# Swaps in an antibody Fv against a bacterial copper chaperone

Target, a bacterial copper chaperone: MERLSFEIEGMSCGHCVARVEKTLSKLDGVQVLKVDVGSADIRYDPDRTPFRTIAQALDEAGYQAKAPVQEERLA

Starting Fv, with heavy (HC) and light (LC) chains each numbered sequentially: VH: DVKLQESGGGSVKLGGSLKLSCVVSGFSVREYYMSWVRQTPEKRLELVAVISDGSGEPYYPDNVKGRFTISRDNAENTLYLQMSSLKSEDTALYYCARQLNFFGGFDYWGQGTSVTVSS VL: DIQLTQSPASLAVSLGQRATISCRASQSVEVEGVSFLHWYQHKPGQPPKLLIKYADVLESGVPARFSGSGSGTDFTLNIHPVEEEDTATYYCQHSVVYPLTFGGGTKLEIK

Predicted starting complex, target first:
């Protein structure tokens, strides 16, 4: 599993943080480490759930994930 | 791996004071909402205090507000609960627990430390 | 404060059967399609363990025989099939507003 921190647009309230947590937690191979307004910190298995799948799930919930330049993974 | 370990419980007389500690490993206590939750002798679970992941004000339910103070020491990665003016109703098993966000559940708990308040 | 009422207070279930535990909130715990209701398993001598978050999301490492359902004010925890190791007290808890509150617990025994 790899660690990733990324920005999220469209979050405007405290309860939105929980909606993002729920959305991410439903994804196979994704462990949520923290969610703040505007960002999330996760561990995930990119072979099971690539970042594009994560971004699509968030988009369907109304939130736009911004991948880091080059879609880098935290060590 | 994530571990939370409470200590500092014991027996204390009505009106007394006690300070609980929770040493955390596997994450930084600074980066999460941290809470104290107690289980009464009747097996009820009750929130006691919450400290934010930043500089926001701690939250206390009315029944402990003014008597209990939650705090943390980021350098020691330790959460504290200072209890004063203890009442018999404060007899409980005290857990420290973590939240991923302010409106989330408690995803990790310690083993608890027992506090008995006697006359 | 939002009160959570669990039923039954206790139940005994045969191995391999279904256990159903109910939690009813005095006010809705739902905001924008998310129910802020969580379930915990508490075995004697152990800390509580988060089983289900946001009504129906299984916490990582929790067996699939646990499931949650419901929305708004009425919620259910199901255990099927029930195993010997499931002897515990189960609590619901809401997080929609402060103070966060817990249900009174439901004691499950395997007969």
């Amino acid at each position: 599993m790899e660690r990733l921190s990324f920005e999220i647009e469209g979050m405007s309230c405290g309860h939105c943080v929980a909606r993002v947590e729920k959305t991410l937690s439903k994804l196979d191979g994704v462990q949520v480490l923290k969610v703040d307004v505007g960002s999330a910190d996760i561990r995930y298995d990119p072979d099971r759930t690539p970042f594009r799948t994560i971004a699509q799930a968030l988009d369907e919930a109304g939130y736009q994930a911004k991948a880091p330049v080059q879609e880098e993974r935290l060590a | 791996d994530v571990k939370l370990q409470e200590s500092g419980g014991g027996s204390v007389k009505l009106g007394g004071s006690l300070k609980l500690s929770c040493v955390v490993s596997g994450f930084s206590v600074r980066e999460y909402y941290m809470s104290w939750v107690r289980q009464t002798p009747e097996k009820r679970l009750e929130l006691v205090a919450v400290i934010s992941d930043g500089s926001g004000e701690p939250y206390y339910p009315d029944n402990v507000k003014g008597r209990f103070t939650i705090s943390r020491d980021n350098a020691e990665n330790t959460l504290y609960l200072q209890m004063s003016s203890l009442k018999s109703e404060d007899t409980a098993l005290y857990y420290c627990a973590r939240q991923l966000n302010f409106f989330g559940g408690f995803d990790y708990w310690g083993q608890g430390t027992s506090v008995t308040v006697s006359s | 404060d939002i009160q959570l009422t669990q039923s039954p207070a206790s139940l005994a279930v045969s191995l391999g059967q279904r256990a159903t535990i109910s939690c009813r909130a005095s006010q809705s715990v739902e905001v924008e399609g998310v129910s802020f209701l969580h379930w915990y398993q508490h075995k004697p001598g152990q800390p509580p363990k988060l089983l289900i978050k946001y009504a129906d999301v299984l916490e990582s490492g929790v067996p699939a025989r646990f499931s949650g359902s419901g929305s708004g004010t009425d919620f259910t925890l199901n255990i099927h099939p029930v195993e010997e190791e499931d002897t515990a007290t189960y609590y619901c808890q809401h997080s929609v507003v402060y103070p966060l509150t817990f249900g009174g617990g439901t004691k499950l025994e395997i007969k």

All structures and effects on binding were computed rather than measured.

## Variant 1: HC Y108V

HC Y108V left predicted target engagement comparable to the starting design, which remained the running best. Neither tyrosine nor valine at this CDR-H3 position kept steady contact with the target. Elsewhere, the backbone hydrogen bond from LC Val96 to target His15 disappeared at little apparent cost.

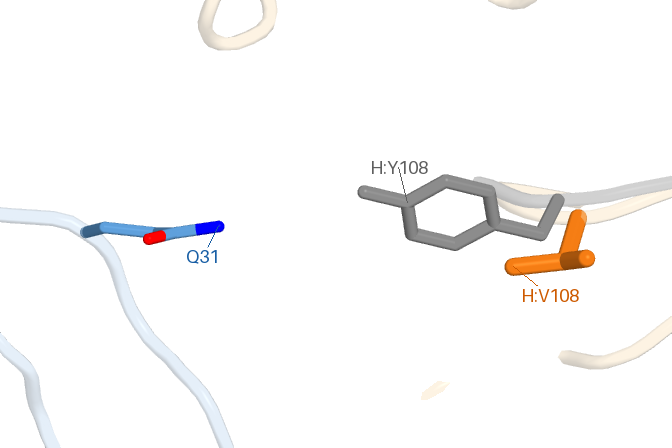
HC Y108V, with the old side chain in gray, the new one in orange and target Gln31 in blue. Only one of the repeated predictions is pictured each time, with dashes for its possible hydrogen bonds; the text follows the consensus of the predictions, so the two can differ.

## Variant 2: LC K53R

Set against the running best, LC K53R was at a large disadvantage in predicted binding. The framework lysine had formed a salt bridge with target Glu21 and a hydrogen bond to target Ser25; with arginine, the complex could not be modelled reliably. The charge was unchanged, so the bulkier guanidinium group may have fitted poorly.

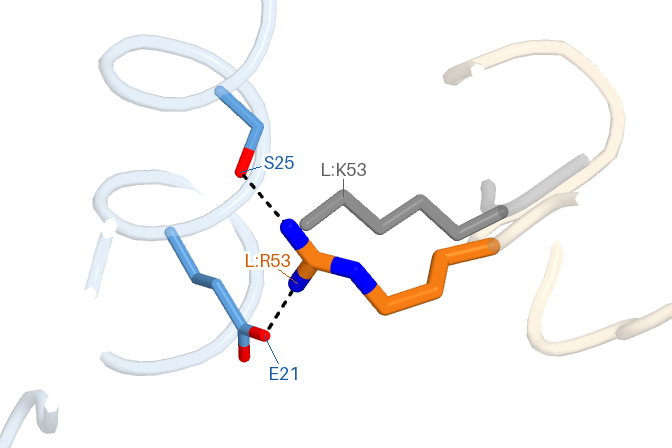
LC K53R with target Glu21 and Ser25.

## Variant 3: LC Y54G

Where LC Y54G was made, predicted affinity fell steeply. This CDR-L2 tyrosine had lain against target Ala18, Glu21 and Lys22, hydrogen bonding to Glu21 and, through its backbone, to Lys22. Glycine yielded no dependable binding mode, plausibly because the ring had supplied much of the fit to this helix.

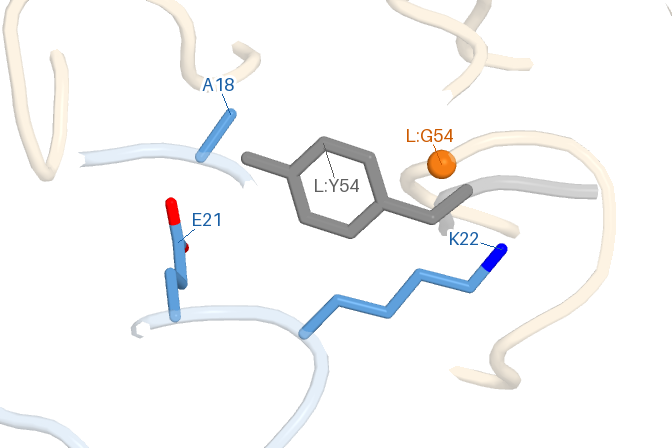
LC Y54G with target Ala18, Glu21 and Lys22.

## Variant 4: HC N101L

With HC N101L, the Fv was expected to bind far less tightly. Asparagine at this CDR-H3 position had touched target Val17 and hydrogen bonded to target Glu21. Leucine left the docking uncertain, perhaps because its nonpolar side chain could offer the carboxylate no hydrogen bond.

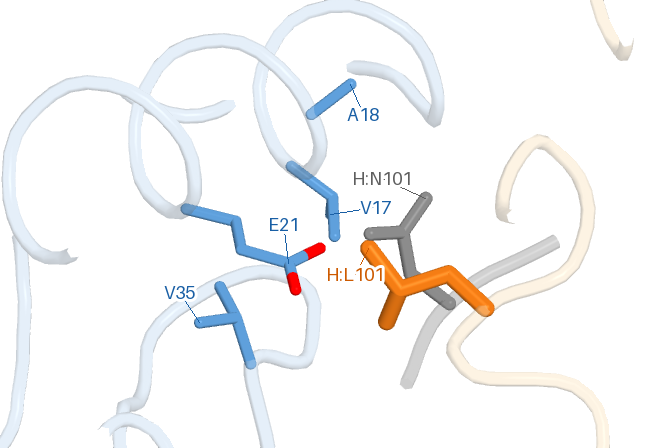
HC N101L with target Val17, Ala18, Glu21 and Val35.

## Variant 5: HC N101Y

When it came to HC N101Y, modelled binding got much worse. No trustworthy arrangement replaced asparagine's contacts with target Val17 and Glu21. Although tyrosine carried a hydrogen bond donor, its long side chain may have crowded the site or put the hydroxyl out of position.

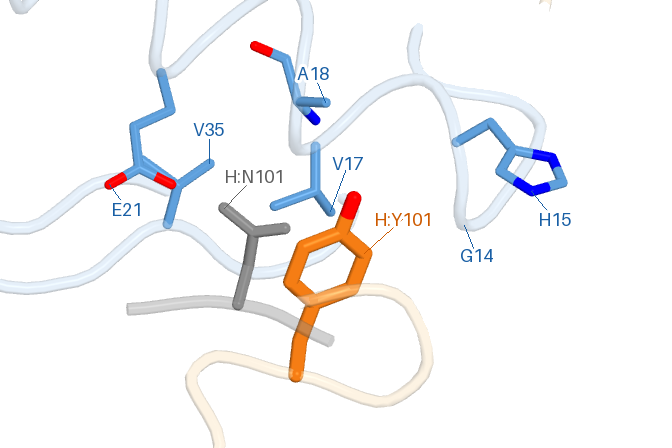
HC N101Y with nearby target residues, including Val17, Ala18 and Glu21.

## Variant 6: HC G104Q

HC G104Q sharply reduced predicted engagement relative to the running best. This CDR-H3 glycine had no lasting target contact, yet glutamine left the complex without a reliable structure. Direct contacts did not explain this; the loop may have needed glycine's small size or backbone freedom.

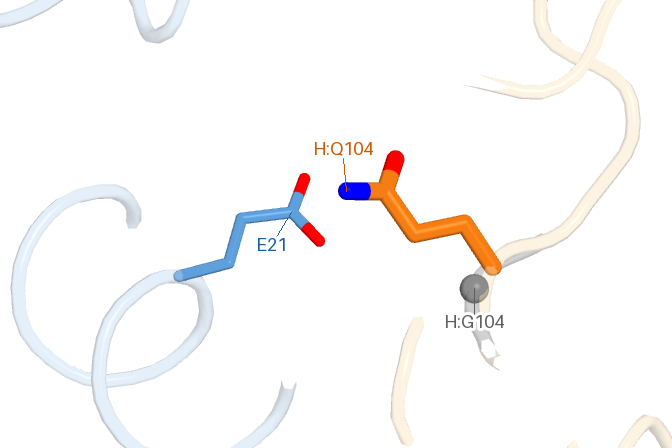
HC G104Q with target Glu21.

## Variant 7: LC G33D

Between LC G33D and the running best, the predicted advantage went to the variant. Glycine at this CDR-L1 position had made no persistent contact, whereas aspartate formed a salt bridge with target Arg19. The added charge pairing probably explained the gain, and this variant became the running best.

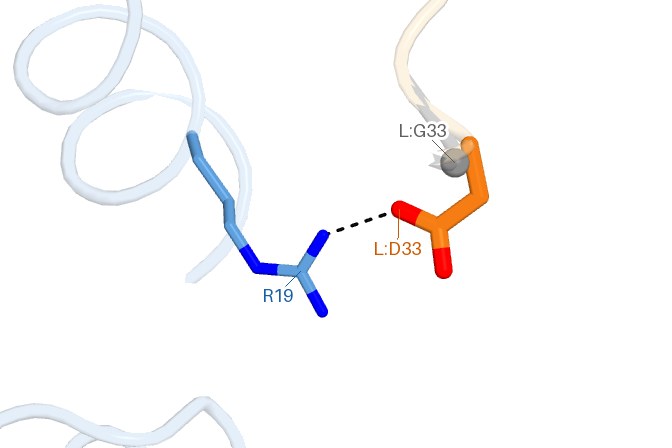
LC G33D with target Arg19.

## Variant 8: LC F36Y

Where LC F36Y was made, computed affinity was roughly preserved. Both rings at this CDR-L1 position rested against target His15 and Ala18. Tyrosine added a hydrogen bond to His15 while the LC Val96 backbone lost its own, possibly an even trade. The swap was not kept.

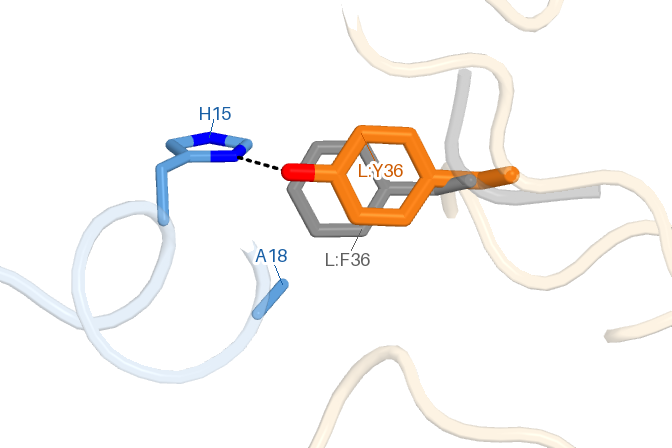
LC F36Y with target His15 and Ala18.

## Variant 9: LC K53L

With LC K53L, the Fv was expected to bind less tightly. Leucine only grazed target Glu21, giving up lysine's salt bridge there and its hydrogen bond to target Ser25. The LC Val96 bond to target His15 also went. Together with the arginine result, this suggested that both lysine's charge and its shape mattered.

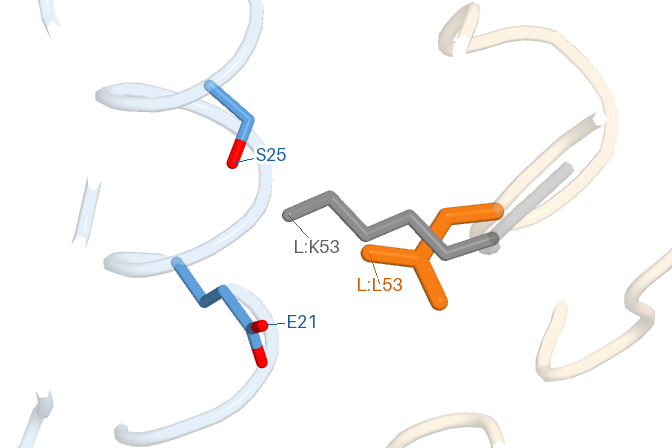
LC K53L with target Glu21 and Ser25.

## Variant 10: HC R98I

As for HC R98I, predicted binding got worse. Neither residue at this CDR-H3 position steadily touched the target, but HC Leu100 lost its packing against target Glu21, and LC Val96 its bond to target His15. Arginine may have helped indirectly by supporting the loop's shape.

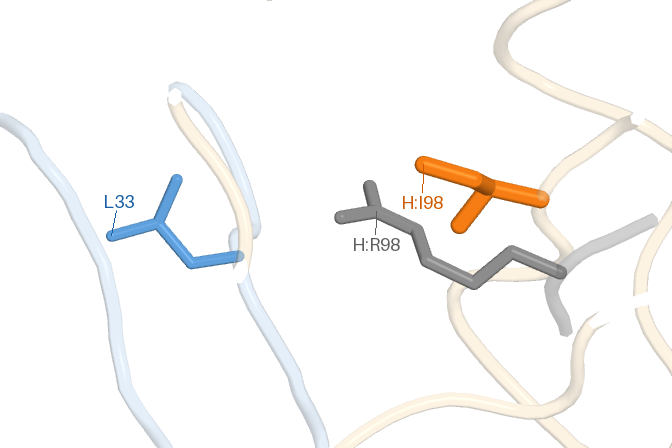
HC R98I with target Leu33.

## Variant 11: HC D53E

Modelled engagement with HC D53E was comparable to the running best. Either acid in CDR-H2 formed a salt bridge with target Lys34 while sitting near the like charge of target Asp36, so the longer side chain apparently changed that balance little. Packing against Lys34 and the LC Val96 bond to target His15 were lost, while LC Glu32 gained a salt bridge with target Arg19. Aspartate stayed.

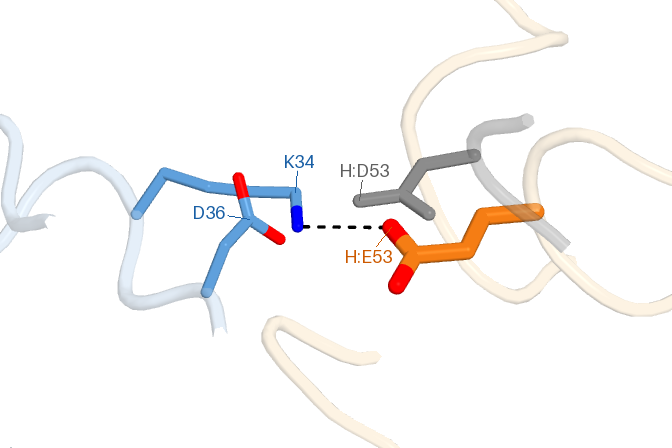
HC D53E with target Lys34 and Asp36.

## Variant 12: LC V96A

LC V96A versus the running best was essentially a tie in predicted binding. This CDR-L3 position reached target His15 through a backbone hydrogen bond, which alanine retained. Valine's extra bulk seemed to matter little, and the running best was unchanged.

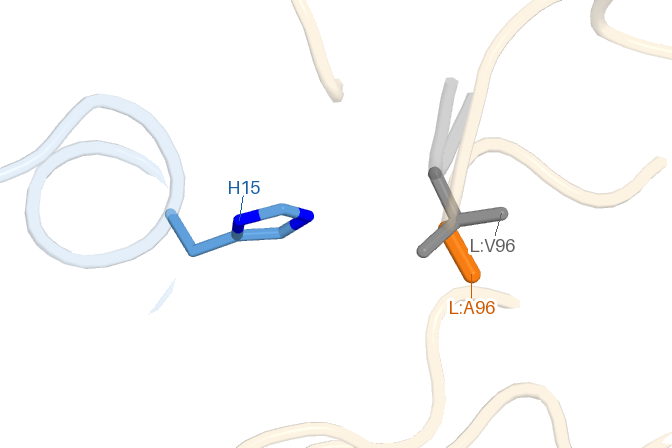
LC V96A with target His15.

## Variant 13: HC N101H

Where HC N101H was made, predicted affinity climbed sharply. Histidine kept asparagine's contact with target Val17 and hydrogen bond to target Glu21, and added packing against target Ala18. Its compact polar ring plausibly combined the donor that leucine lacked with a better fit than tyrosine. The swap joined LC G33D in the running best.

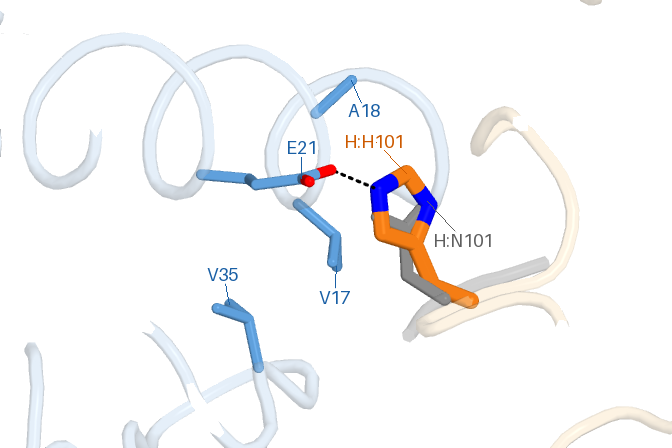
HC N101H with target Val17, Ala18, Glu21 and Val35.

## Variant 14: LC Y54R

With LC Y54R, the Fv was expected to bind far less tightly. Tyrosine's contacts with target Ala18, Glu21 and Lys22 gave way to an unresolved binding mode. Like glycine, arginine probably could not replace the ring's packing, and its charge may have been unwelcome beside Lys22.

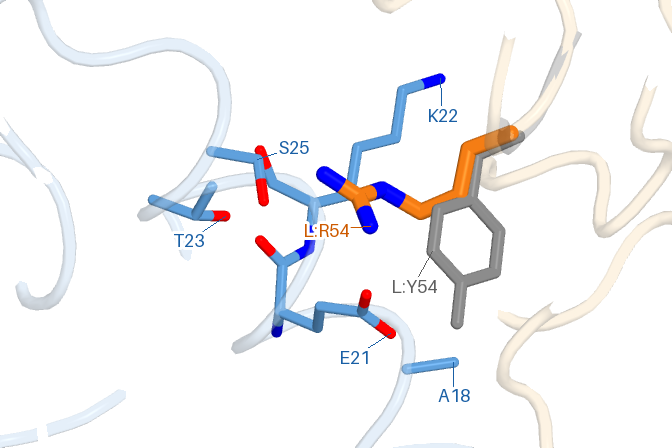
LC Y54R laid onto the earlier design's pose, with target Ala18, Glu21, Lys22, Thr23 and Ser25.

## Variant 15: HC Y32H

When it came to HC Y32H, computed binding got worse. The CDR-H1 tyrosine had hydrogen bonded to the backbone of target Leu33 and leaned on target Lys34. Histidine merely brushed Leu33, probably being too short to maintain either interaction.

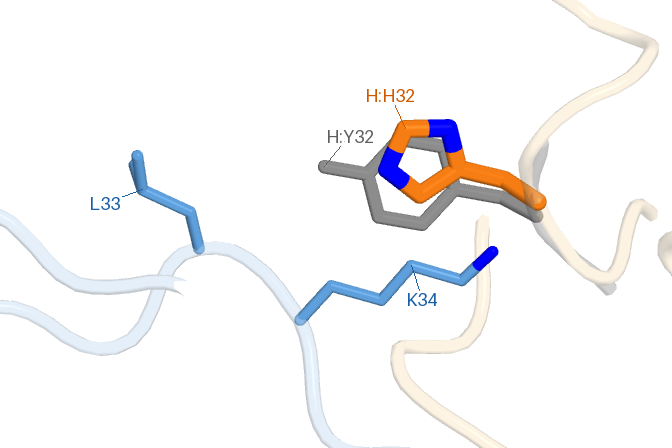
HC Y32H with target Leu33 and Lys34.

## Variant 16: HC F102G

HC F102G improved predicted engagement relative to the running best. Neither residue at this CDR-H3 position held a steady target contact, but nearby HC Leu100 picked up packing against target Val32 and a backbone hydrogen bond to target Lys34. Glycine may have let the loop settle against that strand. The swap was carried forward.

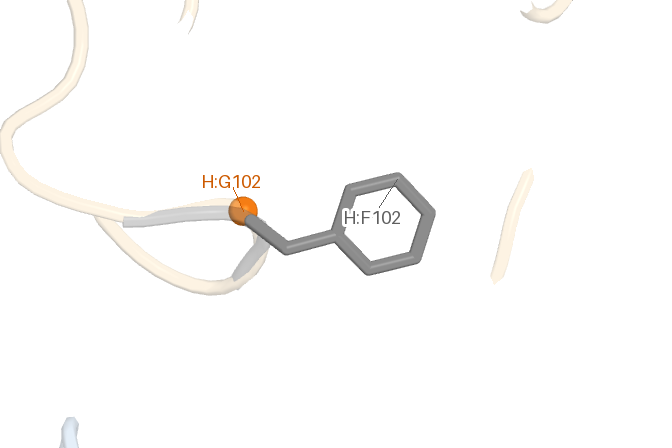
HC F102G, with no target residue near enough to be drawn.

## The final design

The overall best carried LC G33D, HC N101H and HC F102G, and was predicted to bind far better than the start, with a confidently modelled interface.

Final sequence: VH: DVKLQESGGGSVKLGGSLKLSCVVSGFSVREYYMSWVRQTPEKRLELVAVISDGSGEPYYPDNVKGRFTISRDNAENTLYLQMSSLKSEDTALYYCARQLHGFGGFDYWGQGTSVTVSS VL: DIQLTQSPASLAVSLGQRATISCRASQSVEVEDVSFLHWYQHKPGQPPKLLIKYADVLESGVPARFSGSGSGTDFTLNIHPVEEEDTATYYCQHSVVYPLTFGGGTKLEIK

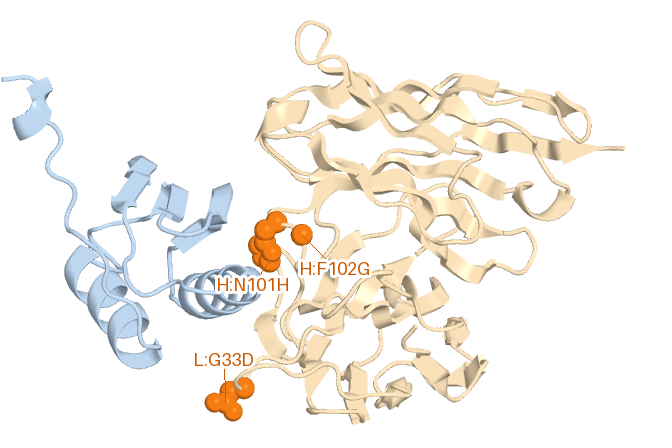
The whole final complex, with the target in pale blue, the binder in pale orange and side chains differing from the start as orange spheres.

## What this target wanted from a binder

The predictions favored a close polar fit around target Glu21: a lysine at LC 53, a tyrosine at LC 54 lying along the helix, and a compact hydrogen bond donor at HC 101, where histidine did best. Around this core, HC Phe103, LC Val31 and an aromatic ring at LC 36 covered target His15, while LC Asp56 and Val57 met target Lys22. Of these surrounding positions, only LC 36 was varied.

Along the target strand from Val32 to Lys34, the predictions favored tyrosine's reach at HC 32, accepted either acid at HC 53, and preferred glycine at HC 102, apparently for the contacts it allowed HC Leu100. Aspartate at LC 33 was also favored, although its salt bridge with target Arg19 was absent from the final model.

The predictions argued against replacing LC Lys53, even with arginine, losing the ring of LC Tyr54, or placing a nonpolar or oversized residue at HC 101. They also favored keeping HC Arg98 and Gly104, which seemed to support binding without steadily touching the target.